Interviewer: One leucine on a helix of this target, a NUDIX hydrolase from Amycolatopsis, meets both a strand and a helix of our 90-residue minibinder.

The target sequence is: MPRRSDEPRHREKTAEPCTEQVRKPVSADALIRDEDGRLLLVKPALKAFWDLPGGVVGPAESPRAAARGRIGEELGLAVDPGRLLVLEWVGPHESWAGQLMFVFDGGGLAAGRAEQVRPVGDSVEDTAFVTLDEARNLLRSDVMSLLEKSLIALLTGGCDYFELA

The starting binder is: MREVERFIEEFELRSPGRPPSRVRVEVVPERLSRGLFRVTLRYRSRDGGVRSLSARARLSSPRDLDDLVLAYLAQHLRATVTRVRDVSAD

Co-folded model of the target and the binder:
Amino acid sequence: MPRRSDEPRHREKTAEPCTEQVRKPVSADALIRDEDGRLLLVKPALKAFWDLPGGVVGPAESPRAAARGRIGEELGLAVDPGRLLVLEWVGPHESWAGQLMFVFDGGGLAAGRAEQVRPVGDSVEDTAFVTLDEARNLLRSDVMSLLEKSLIALLTGGCDYFELA
Amino acid sequence: MREVERFIEEFELRSPGRPPSRVRVEVVPERLSRGLFRVTLRYRSRDGGVRSLSARARLSSPRDLDDLVLAYLAQHLRATVTRVRDVSAD
């Protein structure tokens, strides 16, 4: 079982709910590949590990819209996320509340577009198209597991729900 | 892509709280239609039993098959899976 870190991916802490409802952090990523099947990863600024493209889902947007928006904002890359590959509930760990993780099919990029992918602004400091083996050396173990699950769903035509306690 | 021929690969398995182990896996890709395959993985578990895992997959490159095998083994064996490299060949 992949070891979860003490600090959650893409999670933002809130000081207080604006309503009486319980709120759960949500993130949305996209699995994007080049023509050779290499996987697009991003290196967030100020973090130790690489990550999938995507980010936090805000209160007024769907998870699909959030993935599209974060990728556009951070990479200047216009993608149209397709079907859901994985929904993962990540349970609470120590001081961090649990969260929901969405991973969408982000499609393939033709060589000309793939070569133009680069960070925009300062939230992402690097990008790379990598093999699955290379990804293992760059990703935190829980993200690597999420990537593997997503790739299986992509290649088999599935949509899978998981719980990481 | 070498997608229609079966082959054998060796993998190292790592899991928390267990010593690393190795497994030899026969990979059997069977073309069902253009781009669609039934991929079967066969291996002998530590208890001597023969195990078989199958999935239908759309494979458009040899990398797709390689990636599917790694990811599928990791999921089903609940382990970190890496390909074994023969150090004597270096």

How do they fit together?

Designer: That leucine is target L155. Binder A57, D64 and L68 gather around it, and binder R58 forms a backbone-to-backbone hydrogen bond with it. Along the binder's helix, R63 reaches the target loop at D36, while A71 and Q75 lie against target I152. The backbone of binder V81 hydrogen-bonds to target R136. All these structures and every binding verdict come from computation, without experimental support.

Interviewer: What happens in the opening round, with R34D/R58Y?

Designer: It scores above the start and becomes the parent sequence. The tyrosine keeps the strand's backbone bond to target L155 and rests against T156. Binder Q75 gains hydrogen bonds to target S145 and E148, though binder A57 eases away from the leucine. Loop position 34 has no lasting contact either way, but neither edit can be credited alone.

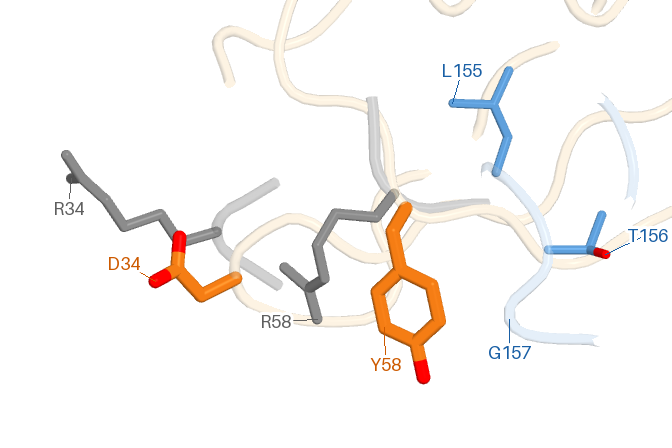
R34D/R58Y is shown with target L155, T156 and G157, with old side chains gray, new ones orange and target residues blue. These views use one predicted model apiece and draw its polar contacts as dashes; a bond that most other predictions lack is treated as absent in the text.

Interviewer: How about T82D/R83Y?

Designer: That is predicted to bind far worse. On this strand, D82 gains a salt bridge to target R136, and Y83 settles against target D133, where the old residues only grazed. However, binder Q75 loses its hydrogen bonds and its packing against target E148, which may outweigh those gains.

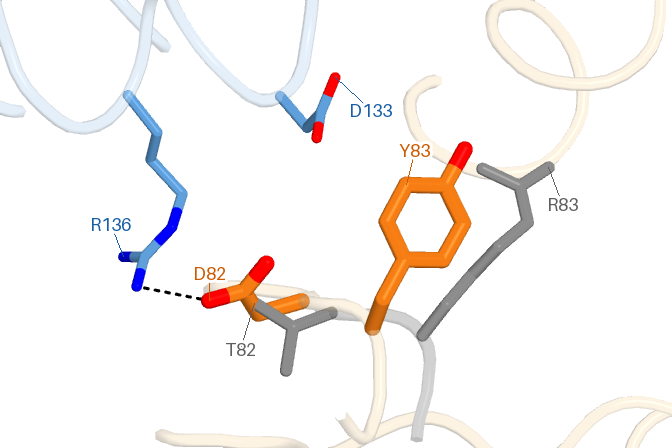
T82D/R83Y is shown with target D133 and R136.

Interviewer: And R63E/V81S?

Designer: It scores far below the parent sequence, and the binder cannot be placed reliably. R63 had bonded to the backbone of target D36, and V81 to target R136. Glutamate might be repelled by that aspartate, or serine might weaken the strand, but both are guesses.

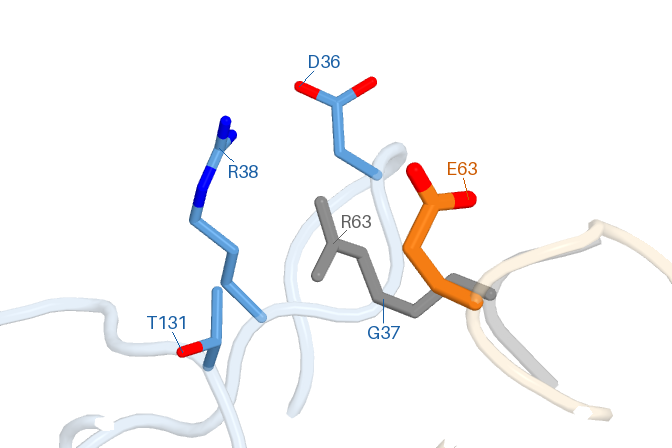
R63E appears with target D36, G37, R38 and T131.

Interviewer: What does D67T/V87L do?

Designer: It is predicted to stabilize the complex, and both edits are carried forward. Helix position 67 shifts from touching target L132 and L151 to touching L151 and L155. Threonine, uncharged and bearing a methyl group, plausibly suits these leucines better than aspartate. Binder D64 loses its salt bridge to target R33, while binder R63 gains contact with target D36. Loop position 87 makes no steady contact, though it could contribute indirectly.

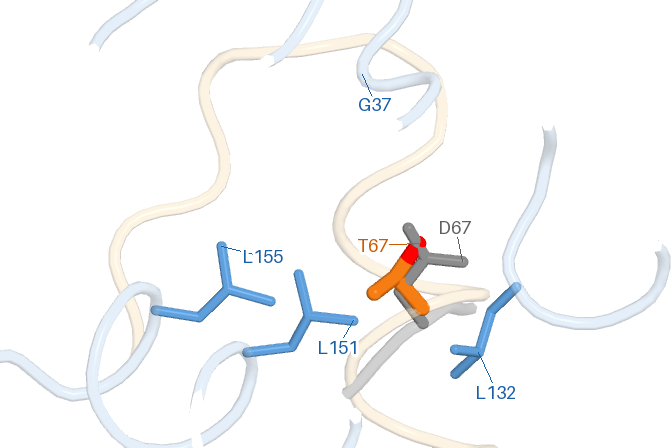
D67T is drawn with target L132, L151 and L155.

Interviewer: Where does A71Y/Y72W land?

Designer: Far below the parent sequence, with no trustworthy docking. A71 had nestled against target E148 and I152, while Y72 only brushed the isoleucine. Larger rings probably cannot fit where the helices approach so closely.

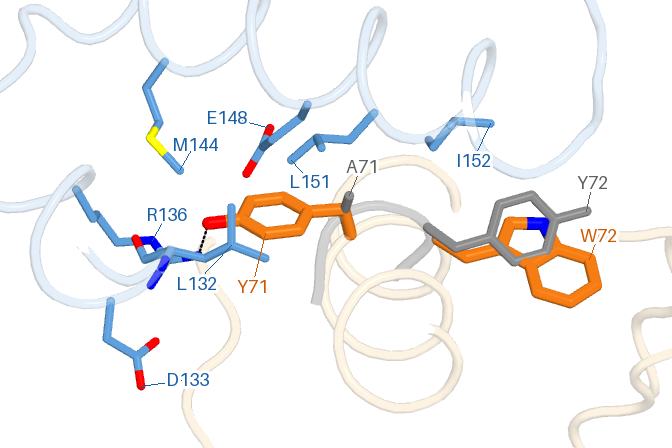
A71Y/Y72W is shown with target residues including E148, L151 and I152.

Interviewer: What about R63H/D64N?

Designer: Predicted binding is much worse. N64 still lies against target L155, as the aspartate did. Histidine, though, only skims target D36, whereas arginine spanned target D36, R38 and T131. That lost reach is the likelier cause.

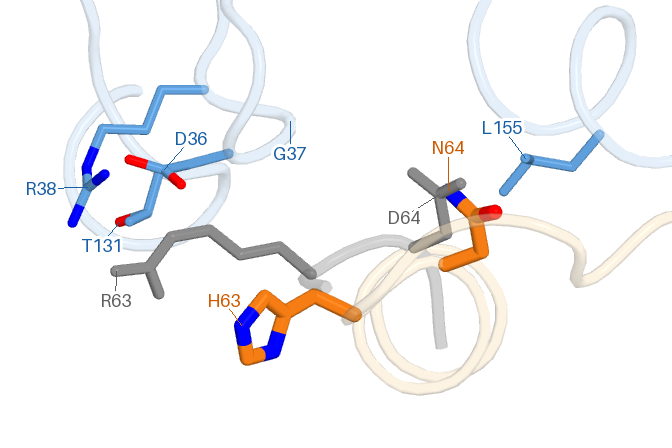
R63H/D64N appears with target D36, R38, T131 and L155.

Interviewer: How does A57F/L68A fare?

Designer: It is predicted to destabilize the complex severely. Phenylalanine turns faint strand contacts with target L155 and T156 into firm ones. But shortening binder L68 leaves little of its contact with target L155, and binder Q75 loses its hydrogen bonds. Extra bulk on the strand apparently cannot replace hydrophobic packing from the helix.

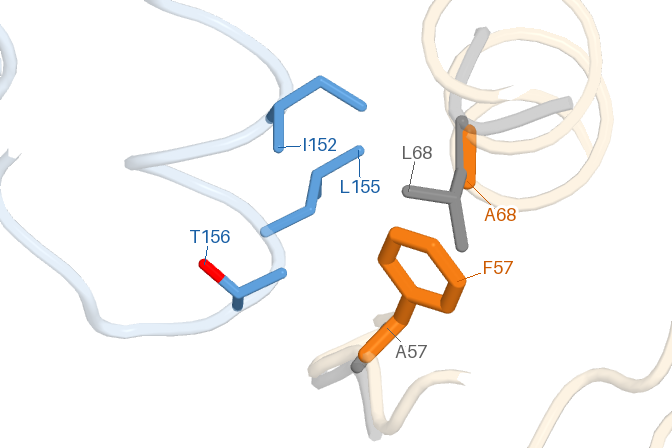
A57F/L68A is drawn with target I152, L155 and T156.

Interviewer: And the round with A74K/R83F?

Designer: It scores far below the parent sequence, leaving the binder's position uncertain. A74 had only light contact with target E148, and R83 with target D133. Lysine near a glutamate looks attractive on paper, and these slight contacts do not explain the drop.

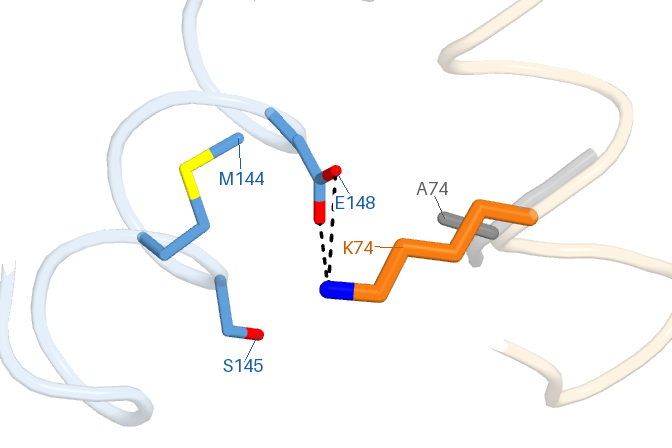
A74K is shown with target M144, S145 and E148.

Interviewer: What comes of A57M/L70Q?

Designer: The pair is predicted to bind much worse. Methionine gains packing against target L155, and binder L68 picks up target I152. Yet L70 had rested on target L132, which glutamine merely grazes. Making that hydrophobic helix contact polar may be the cost.

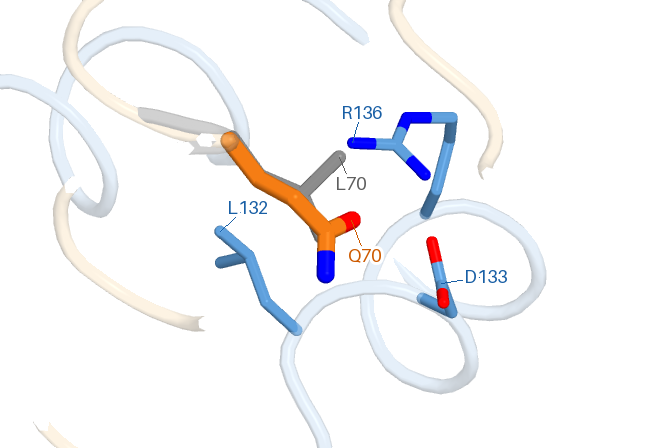
L70Q appears with target L132, D133 and R136.

Interviewer: What is the result for R63E/D64S?

Designer: A large predicted destabilization. Glutamate gives up the arginine's contacts with target D36, R38 and T131, and serine hardly reaches target L155, which aspartate touched. Binder R63 sits near the like charge of target R38, but reversing its charge produces no salt bridge.

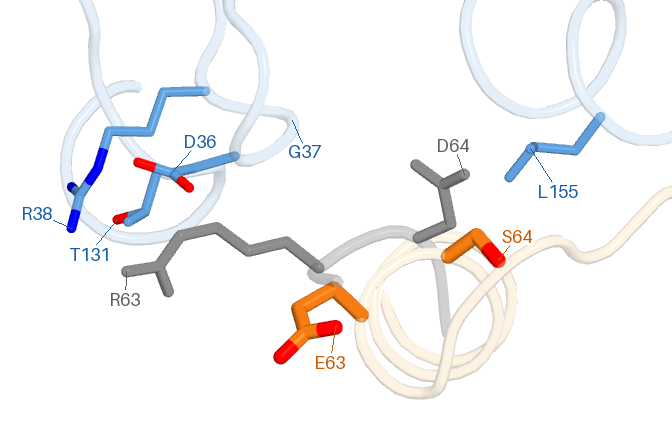
R63E/D64S is drawn with target D36, R38, T131 and L155.

Interviewer: How about Y58R/T80G?

Designer: This is predicted to bind better and becomes the parent sequence. Position 58 returns to arginine with its bond to target L155 intact, as befits a backbone interaction. Glycine surrenders most of threonine's contact with target R136. Meanwhile, binder A57 closes back onto target L155, and binder R63 gains a salt bridge to target D36. The binder may be seating itself better, through either edit or both.

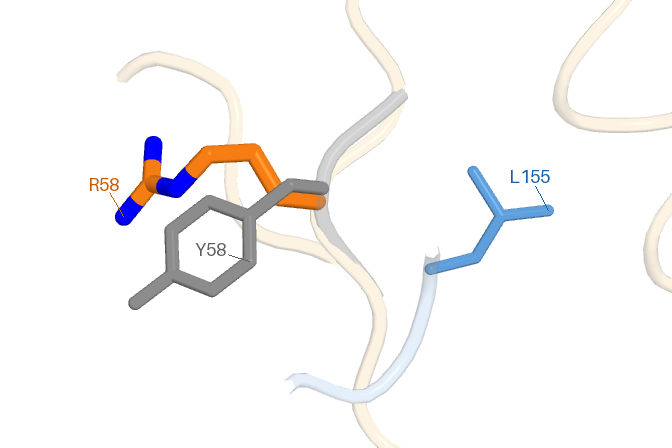
Y58R is shown with target L155.

Interviewer: What does R63A/R83L give?

Designer: It scores far below the new parent sequence. There, R63 forms a salt bridge with target D36, and R83 with target D133. Both bridges vanish: alanine lets go of the loop, backbone bond included, and leucine only skims target R136. Binder P62 also leaves target D36. These losses plausibly explain the fall.

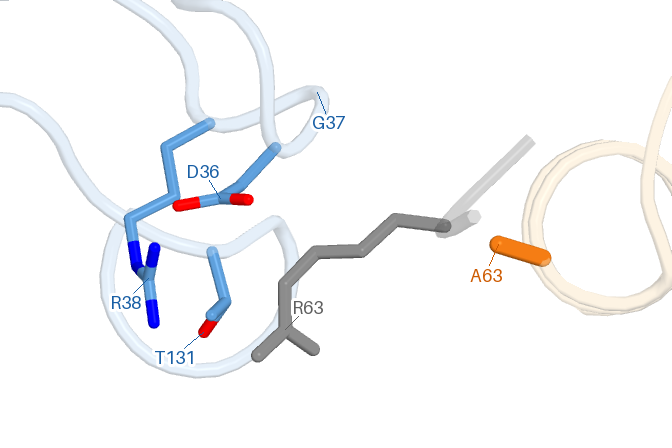
R63A appears with target D36, G37, R38 and T131.

Interviewer: And A71R/Y72E?

Designer: It is predicted to bind far worse, and no dependable arrangement emerges. Arginine could in principle pair with target E148, but alanine's snug fit against that residue and target I152 probably leaves no room. Glutamate also puts a charge where tyrosine brushed the isoleucine, so the causes cannot be separated.

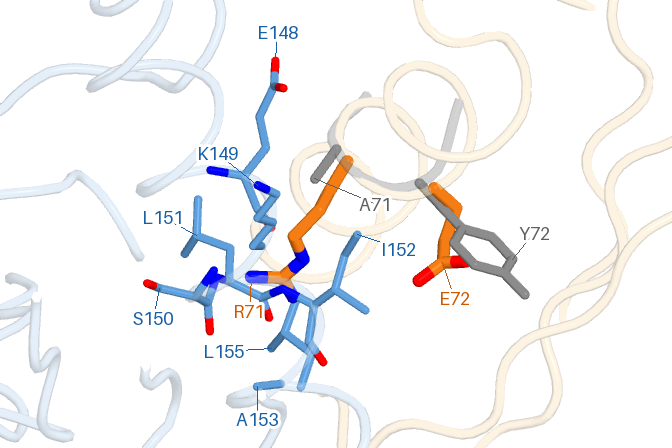
A71R/Y72E is laid onto the earlier design's pose, with target residues including E148, K149 and I152.

Interviewer: What happens with R56N/R63N?

Designer: It scores about level, so the parent sequence stays. Strand position 56 remains in glancing contact with target L155 and T156. N63 loses the salt bridge and broad packing, but keeps the backbone-to-backbone bond with target D36 and adds a hydrogen bond to that residue's backbone. Binder S61 also moves against it. Holding this loop may matter more than carrying a positive charge.

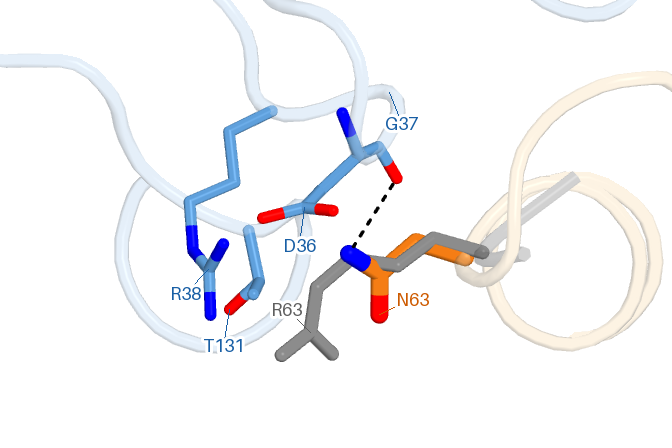
R63N is drawn with target D36, G37, R38 and T131.

Interviewer: How does A57R/R63Q compare?

Designer: It is predicted to destabilize the complex greatly, with no reliable placement to inspect. A57 had sat against target L155, where a long, charged side chain may fit poorly. Glutamine, longer than asparagine, might also miss the hold that R63 had on target D36. Both ideas are speculative.

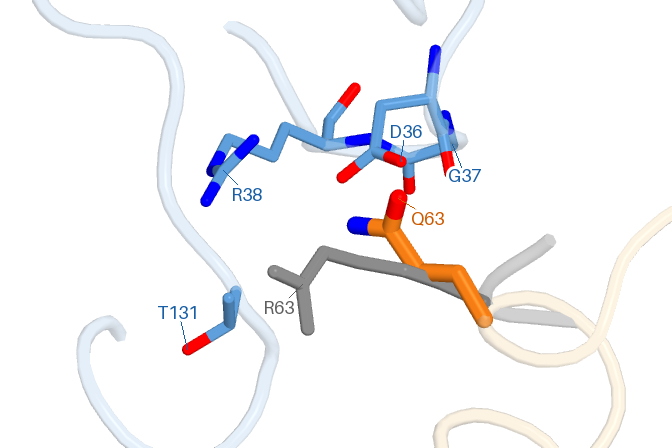
R63Q is laid onto the earlier design's pose, with target D36, G37, R38 and T131.

Interviewer: And A55L/D64P?

Designer: That scores far below the parent sequence. Leucine, like alanine, scarcely reaches target T156, and proline loosens the aspartate's contact with target L155. Binder A57 and P62 lose their packing, and binder R63 loses its backbone bond to target D36. Proline restricts the backbone and may distort this end of the helix.

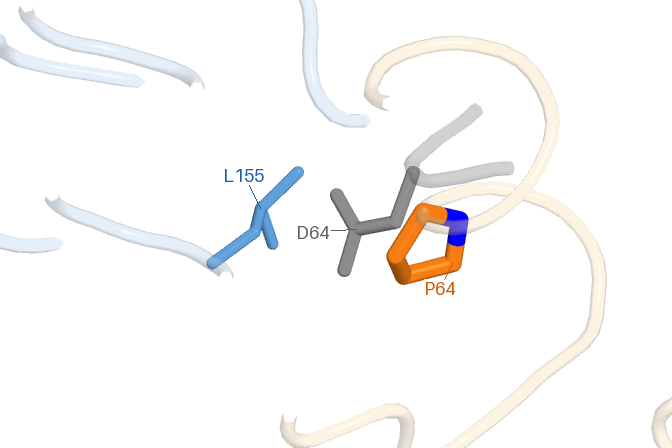
D64P is shown with target L155.

Interviewer: Which design comes out best overall?

Designer: The one carrying R34D/D67T/T80G/V87L, with position 58 back at arginine. It is predicted to bind far better than the start, and its interface is modelled with confidence.

Its sequence is: MREVERFIEEFELRSPGRPPSRVRVEVVPERLSDGLFRVTLRYRSRDGGVRSLSARARLSSPRDLDTLVLAYLAQHLRAGVTRVRDLSAD

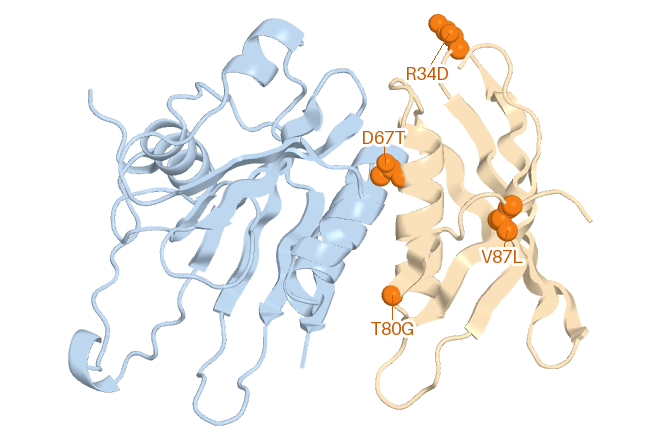
The whole final complex shows the target in pale blue and the binder in pale orange, with side chains that differ from the start as orange spheres.

Interviewer: So what does this target want from a binder?

Designer: The edits came in pairs, so single-position preferences are inferences. The predictions favor covering target L132, L151 and L155 with uncharged side chains: alanine at binder position 57, threonine at 67, and leucines at 68 and 70. They also favor a small residue at 71, and a glutamine at 75 that hydrogen-bonds to target S145 and E148.

Around that core, binder positions 58 and 81 supply backbone bonds to target L155 and R136, and binder R83 pairs with target D133. Position 63 should hold the target's D36 loop, as arginine or asparagine can. The predictions argue against added bulk at 71 and 72, shrinking 68, a polar residue at 70, proline at 64, and glutamate, histidine or alanine at 63. A new contact is no bargain if it costs the binder its existing grip on the target's helices or loop.